# Mutating an antibody Fv against a HIT domain protein

The target is a HIT (histidine triad) domain-containing protein from the bacterial candidate phyla. Its binding site is made largely of loops, with contributions from helices and strands.

Target sequence: MAETIFSKIIKREIPSTIRFEDEDFIVINDIYPKAPVHVLIIPKKAYESLEAVDLNDDIFYAKLLKKARQVAKELGISDNYKIFMNIGKDVQDIQHLHLHLMGGWKNKEQKSLFSE

Starting Fv: VH: EVQLVESGAEVKKPGASVKVSCKASGYTFTKSPIHWVRQAPGQRLEWMGWINPAFGNTKYSQKFQDRVTITRDTSASTAYMELSSLRSEDTAIYYCARGSDDHYDSSSYLLLVAFEYWGQGTLVTVSS VL: QSALTQPASVSGSPGQSITISCTGTSSDTGPLYFVSWFQQHPGKAPKLMLYDVSKRPSGVSSRFSGSKSGNTASLTISGLQAEDEADYYCSSLDRSLRTVFGGGTKLTVL

HC and LC mark the binder's heavy and light chains, each numbered sequentially rather than by an antibody scheme. All structures and changes in binding described here are computed predictions, untested by experiment. Each mutant is built on and compared with the current lead, initially the starting Fv.

## HC F55->I

Q: What happens when isoleucine replaces this CDR-H2 phenylalanine?

A: The mutant performs about the same in silico and is not kept. HC F55 rests against target A35, P36 and F114, while isoleucine reaches only F114. New contacts elsewhere, including hydrogen bonds from HC S108, may offset the loss.

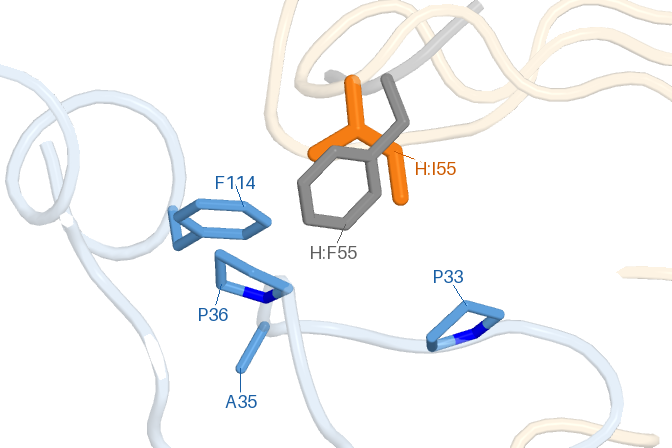
HC F55->I, with the old side chain gray, the new one orange, and target P33, A35, P36 and F114 blue. Dashes in these pictures mark polar contacts in a single prediction; the text follows the consensus of the predictions, so the two can differ.

## HC P33->R

Q: How does arginine fare in place of this CDR-H1 proline?

A: It underperforms badly in silico. HC P33 sits against target Y32, where a long, charged side chain may not fit. The mutant cannot be modelled reliably, so that explanation is tentative.

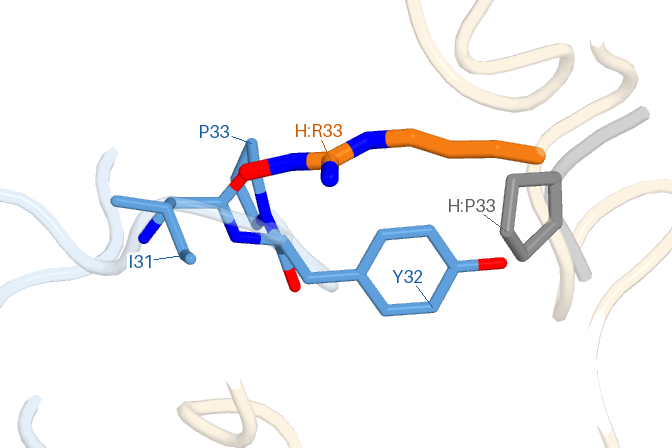
HC P33->R beside target I31, Y32 and P33.

## LC Y33->F

Q: What follows from removing this CDR-L1 hydroxyl?

A: The mutant outperforms in silico and becomes the current lead. Either ring lies against target T4, I5 and K8, suggesting that the hydroxyl is dispensable. Elsewhere, LC F34 gains target I5 and HC S108 forms hydrogen bonds to target D30 and the Y32 backbone, while HC D105 loses its bonds to target N86, H98 and H100. The benefit may therefore be indirect.

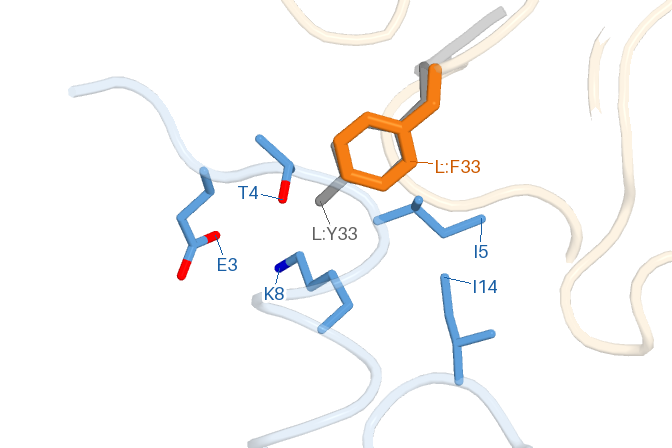
LC Y33->F with target T4, I5 and K8.

## HC S108->M

Q: How does methionine compare with this CDR-H3 serine?

A: It underperforms in silico. In the current lead, HC S108 hydrogen-bonds to target D30, K34 and the Y32 backbone. Methionine instead presses against target D30, I31 and L40, which apparently does not repay the lost polar interactions.

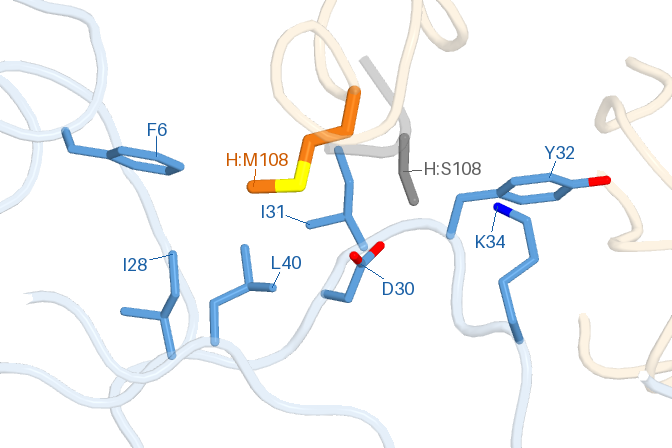
HC S108->M among target D30, I31, Y32, K34 and L40.

## HC S108->F

Q: What does an aromatic ring do at the same position?

A: This mutant also underperforms in silico. Phenylalanine meets only target I31 and has no hydroxyl for hydrogen bonding. LC F34 loses target I94 and LC L97 loses target I31, suggesting that the bulk disturbs neighboring loops.

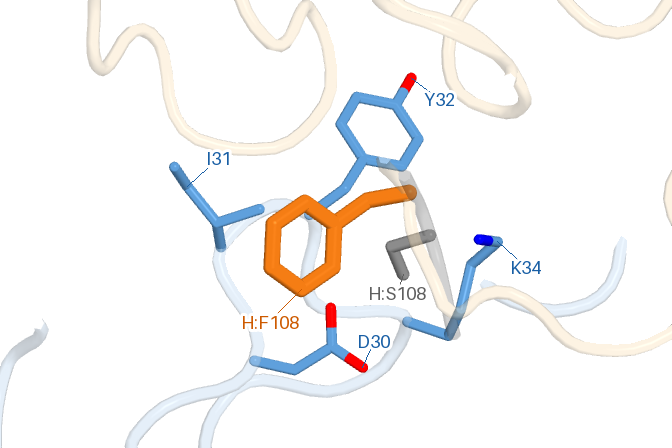
HC S108->F near target D30, I31, Y32 and K34.

## LC F33->I + LC R95->S

Q: What is the effect of shrinking these CDR-L1 and CDR-L3 side chains together?

A: The pair underperforms in silico. Isoleucine keeps target I5 but gives up T4 and K8. Serine loses arginine's hydrogen bond to the target E13 backbone and only grazes I14 and P15. Either mutation, or both, could be responsible.

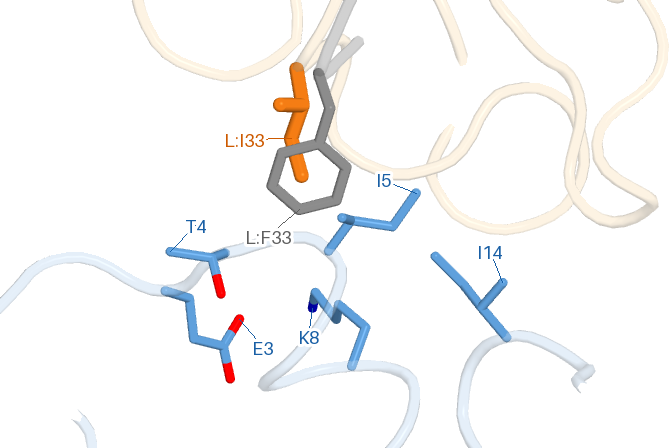
LC F33->I with target T4, I5 and K8.

## HC P33->T

Q: How does a small polar residue fare in place of the CDR-H1 proline?

A: Threonine underperforms in silico. It still touches target Y32, but HC N52 loses its hold on that tyrosine, and HC S108 loses its bond to the tyrosine's backbone. Proline's rigid ring may help organize this cluster.

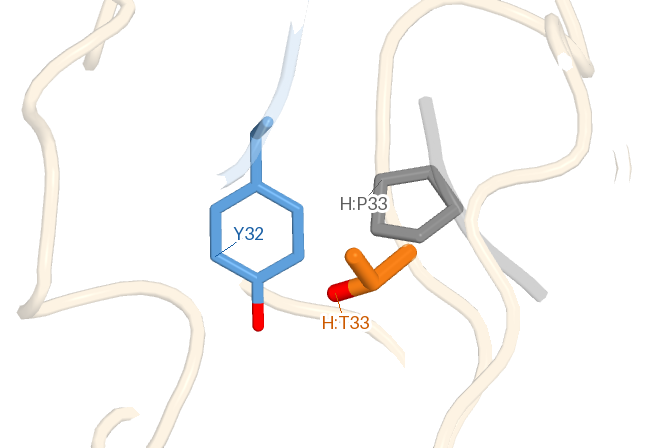
HC P33->T beside target Y32.

## HC S107->T

Q: What does an added methyl group do here in CDR-H3?

A: In silico, the mutant underperforms. Serine hydrogen-bonds to target D93 and touches I94; threonine keeps I94 and adds F6 but drops the bond. HC S108 also loses hydrogen bonds, so the methyl may shift the loop.

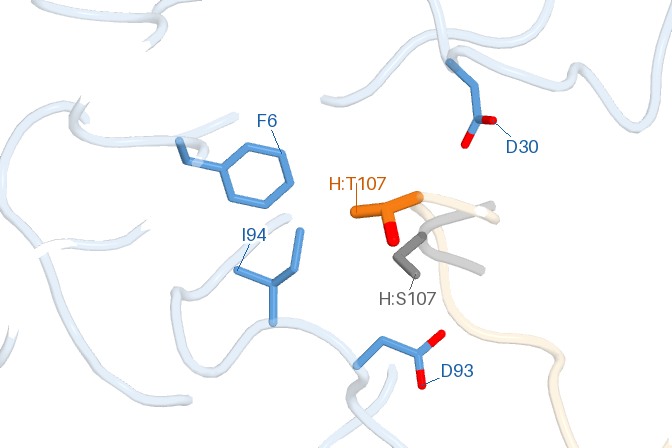
HC S107->T with target F6, D30, D93 and I94.

## LC F34->L

Q: What happens when this CDR-L1 ring becomes an aliphatic side chain?

A: The design underperforms by a wide margin in silico. LC F34 spans target I5 and I94, whereas leucine makes no lasting contact. This hydrophobic patch seems to need the ring's reach.

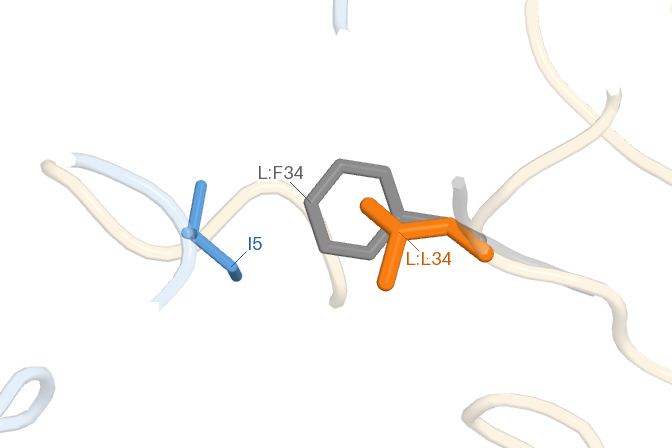
LC F34->L near target I5, with the old binder overlaid on the new pose.

## HC A54->D

Q: How does an acidic residue fare at this CDR-H2 position?

A: It underperforms severely in silico. Both alanine and aspartate lie against target F114. The likely cost is stripping water from a carboxylate beside a nonpolar ring that offers no compensating charge.

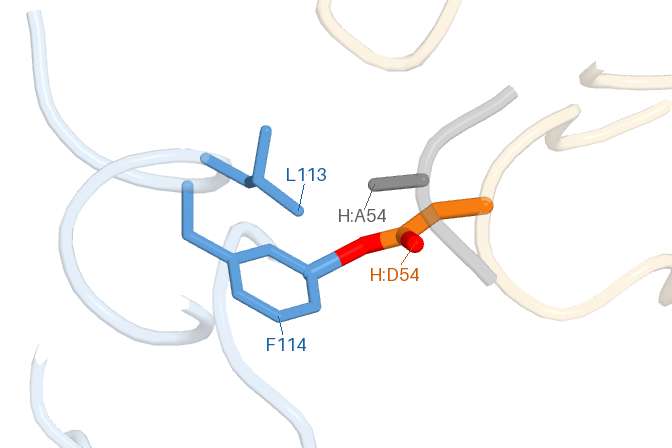
HC A54->D beside target L113 and F114.

## HC D105->W

Q: What comes of exchanging this CDR-H3 aspartate for tryptophan?

A: The mutant roughly ties with the current lead in silico and is set aside. Aspartate sits close to the like-charged target D93. Tryptophan instead contacts target K34, M102 and S115, and its backbone hydrogen-bonds to N86. These contacts do not explain why no advantage appears.

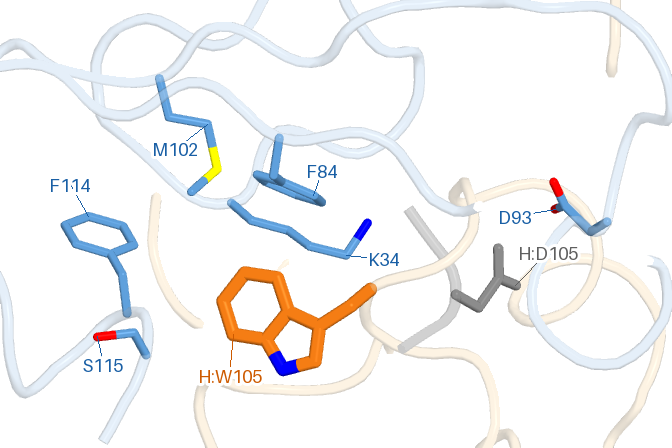
HC D105->W among target K34, D93, M102 and S115.

## HC S108->N

Q: How does an amide compare with this CDR-H3 hydroxyl?

A: Asparagine underperforms in silico. It merely brushes target Y32, reproducing none of serine's bonds to target D30, K34 or the Y32 backbone. Taken with methionine and phenylalanine, this suggests that size matters even for a polar replacement.

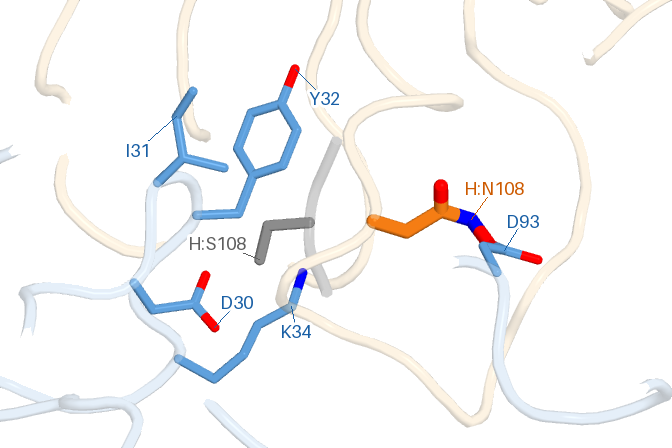
HC S108->N near target D30, Y32 and K34.

## HC T30->Q + HC Y109->W

Q: What is the effect of enlarging these CDR-H1 and CDR-H3 side chains together?

A: The pair outperforms in silico, and both mutations enter the current lead. Tryptophan retains tyrosine's contacts with target I5, F6, I31 and I94 and adds a hydrogen bond to D30, while HC S108 lets go of target D30 and Y32. Glutamine loses threonine's bond to the target L113 backbone and only skims L113 and F114. An indole plausibly suits a hydrophobic pocket with an acidic edge, but neither mutation is tested alone.

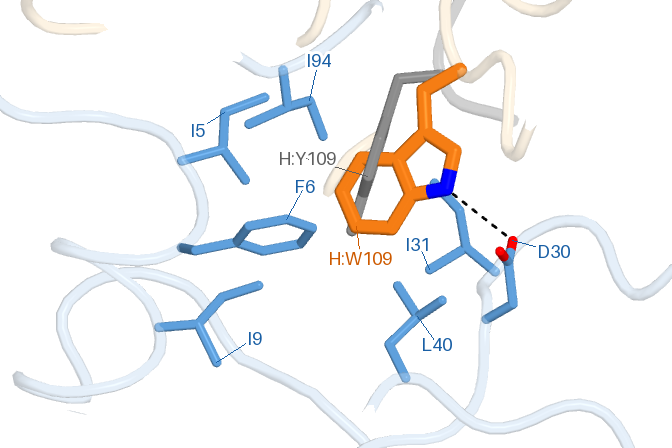
HC Y109->W with target I5, F6, D30, I31 and I94.

## HC D105->K

Q: What does reversing this CDR-H3 charge do?

A: Lysine outperforms in silico and is carried forward. The aspartate, by now against target F84, gives way to a lysine against target V91, and HC S108 gains contact with target D93. A positive charge may suit the nearby target D90 and D93, although no salt bridge appears. That would fit neutral tryptophan's earlier lack of benefit.

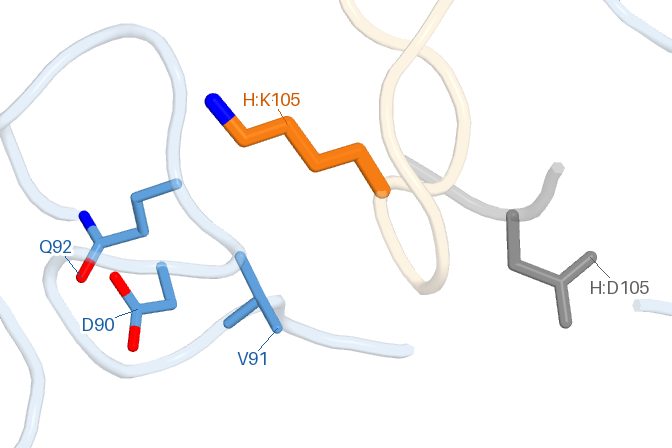
HC D105->K near target D90, V91 and Q92, with the old binder overlaid on the new pose.

## HC S108->M

Q: How does methionine fare now that its CDR-H3 neighbors have changed?

A: It underperforms heavily in silico. Serine now rests against target D93. Methionine bonds to that residue through its backbone and extends to target D30 and I31, while HC W109 loses its hydrogen bond to D30. Crowding is a plausible cause, since serine's earlier hydrogen bonds are already absent.

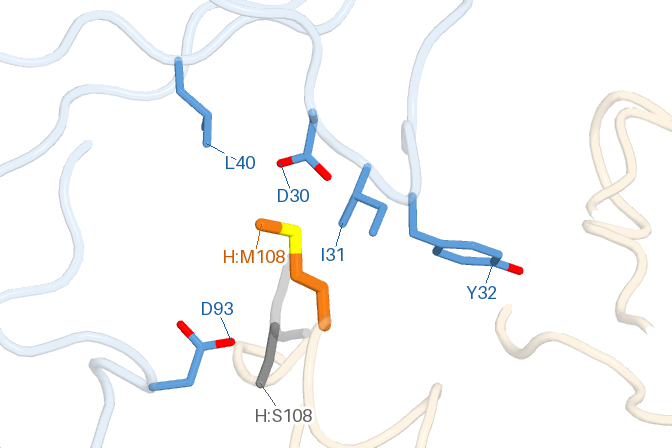
HC S108->M with target D30, I31 and D93.

## HC W109->Y + LC F33->Y

Q: What happens when both positions return to tyrosine?

A: The double reversion underperforms in silico. HC Y109 keeps target I5, I31 and I94 but loses F6 and the hydrogen bonds to D30 and D93. LC Y33 keeps target T4 and I5 but loses K8. The cost cannot be divided between the two mutations.

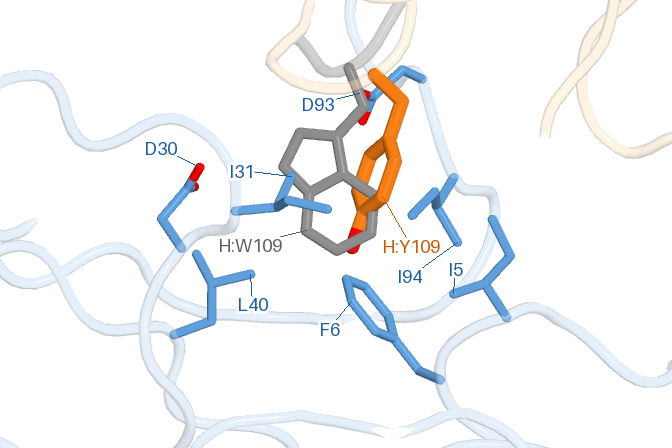
HC W109->Y among target I5, F6, D30, I31, D93 and I94.

## HC N52->Y

Q: How does tyrosine compare with this CDR-H2 asparagine?

A: In silico, it underperforms sharply. Both residues touch target Y32 and hydrogen-bond to the target P33 backbone, but only asparagine also bonds to Y32. HC W109 loses its bond to target D30 as well, hinting that the larger ring unsettles the wider interface.

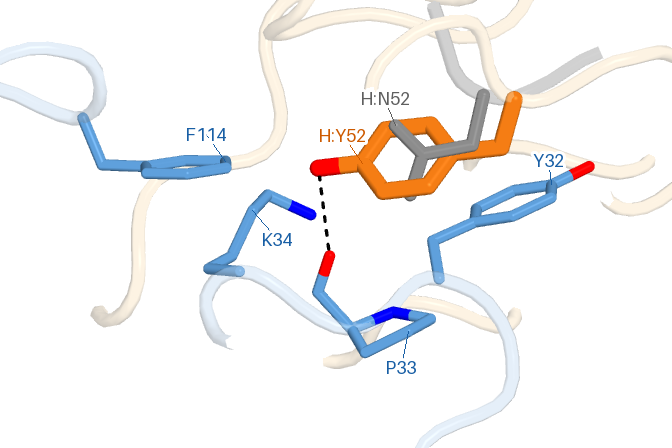
HC N52->Y beside target Y32, P33, K34 and F114.

## The final design

The best design carries HC T30->Q + HC D105->K + HC Y109->W + LC Y33->F. It far outperforms the starting Fv in silico, and its interface is predicted with confidence.

Final Fv: VH: EVQLVESGAEVKKPGASVKVSCKASGYTFQKSPIHWVRQAPGQRLEWMGWINPAFGNTKYSQKFQDRVTITRDTSASTAYMELSSLRSEDTAIYYCARGSDDHYKSSSWLLLVAFEYWGQGTLVTVSS VL: QSALTQPASVSGSPGQSITISCTGTSSDTGPLFFVSWFQQHPGKAPKLMLYDVSKRPSGVSSRFSGSKSGNTASLTISGLQAEDEADYYCSSLDRSLRTVFGGGTKLTVL

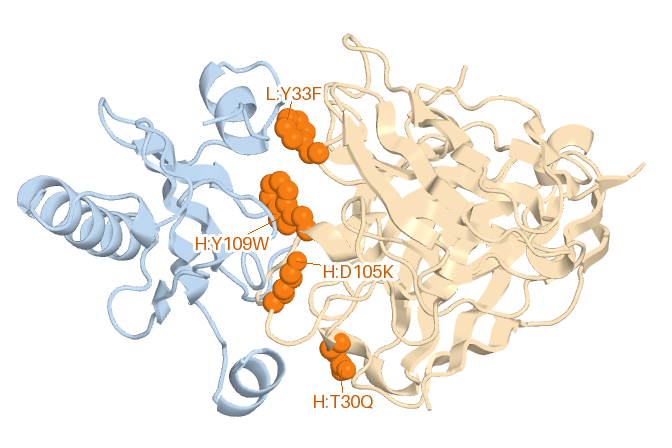
The final complex, with the target pale blue, the binder pale orange, and side chains that differ from the start as orange spheres.

## What this target wants from a binder

The predictions favor aromatic side chains over the hydrophobic surface formed by target I5, F6, I31 and I94. HC W109 covers it and hydrogen-bonds to target D30, though tryptophan is only assessed alongside other mutations. LC F34 spans target I5 and I94, and LC F33 lies along target T4, I5 and K8.

Around target Y32, they favor compact HC P33 and hydrogen-bonding HC N52, accompanied by HC W50, L111 and L112. Target F114 is predicted to suit nonpolar partners: alanine at HC 54, and phenylalanine or isoleucine at HC 55. In CDR-H3, lysine is favored at HC 105, near the target's acidic loop, and serine at HC 107 and 108.

The changes to avoid, on these predictions, are enlarging either serine, replacing HC P33, putting a bulky ring at HC 52, placing an acid against target F114, and trading the LC F34 ring for leucine.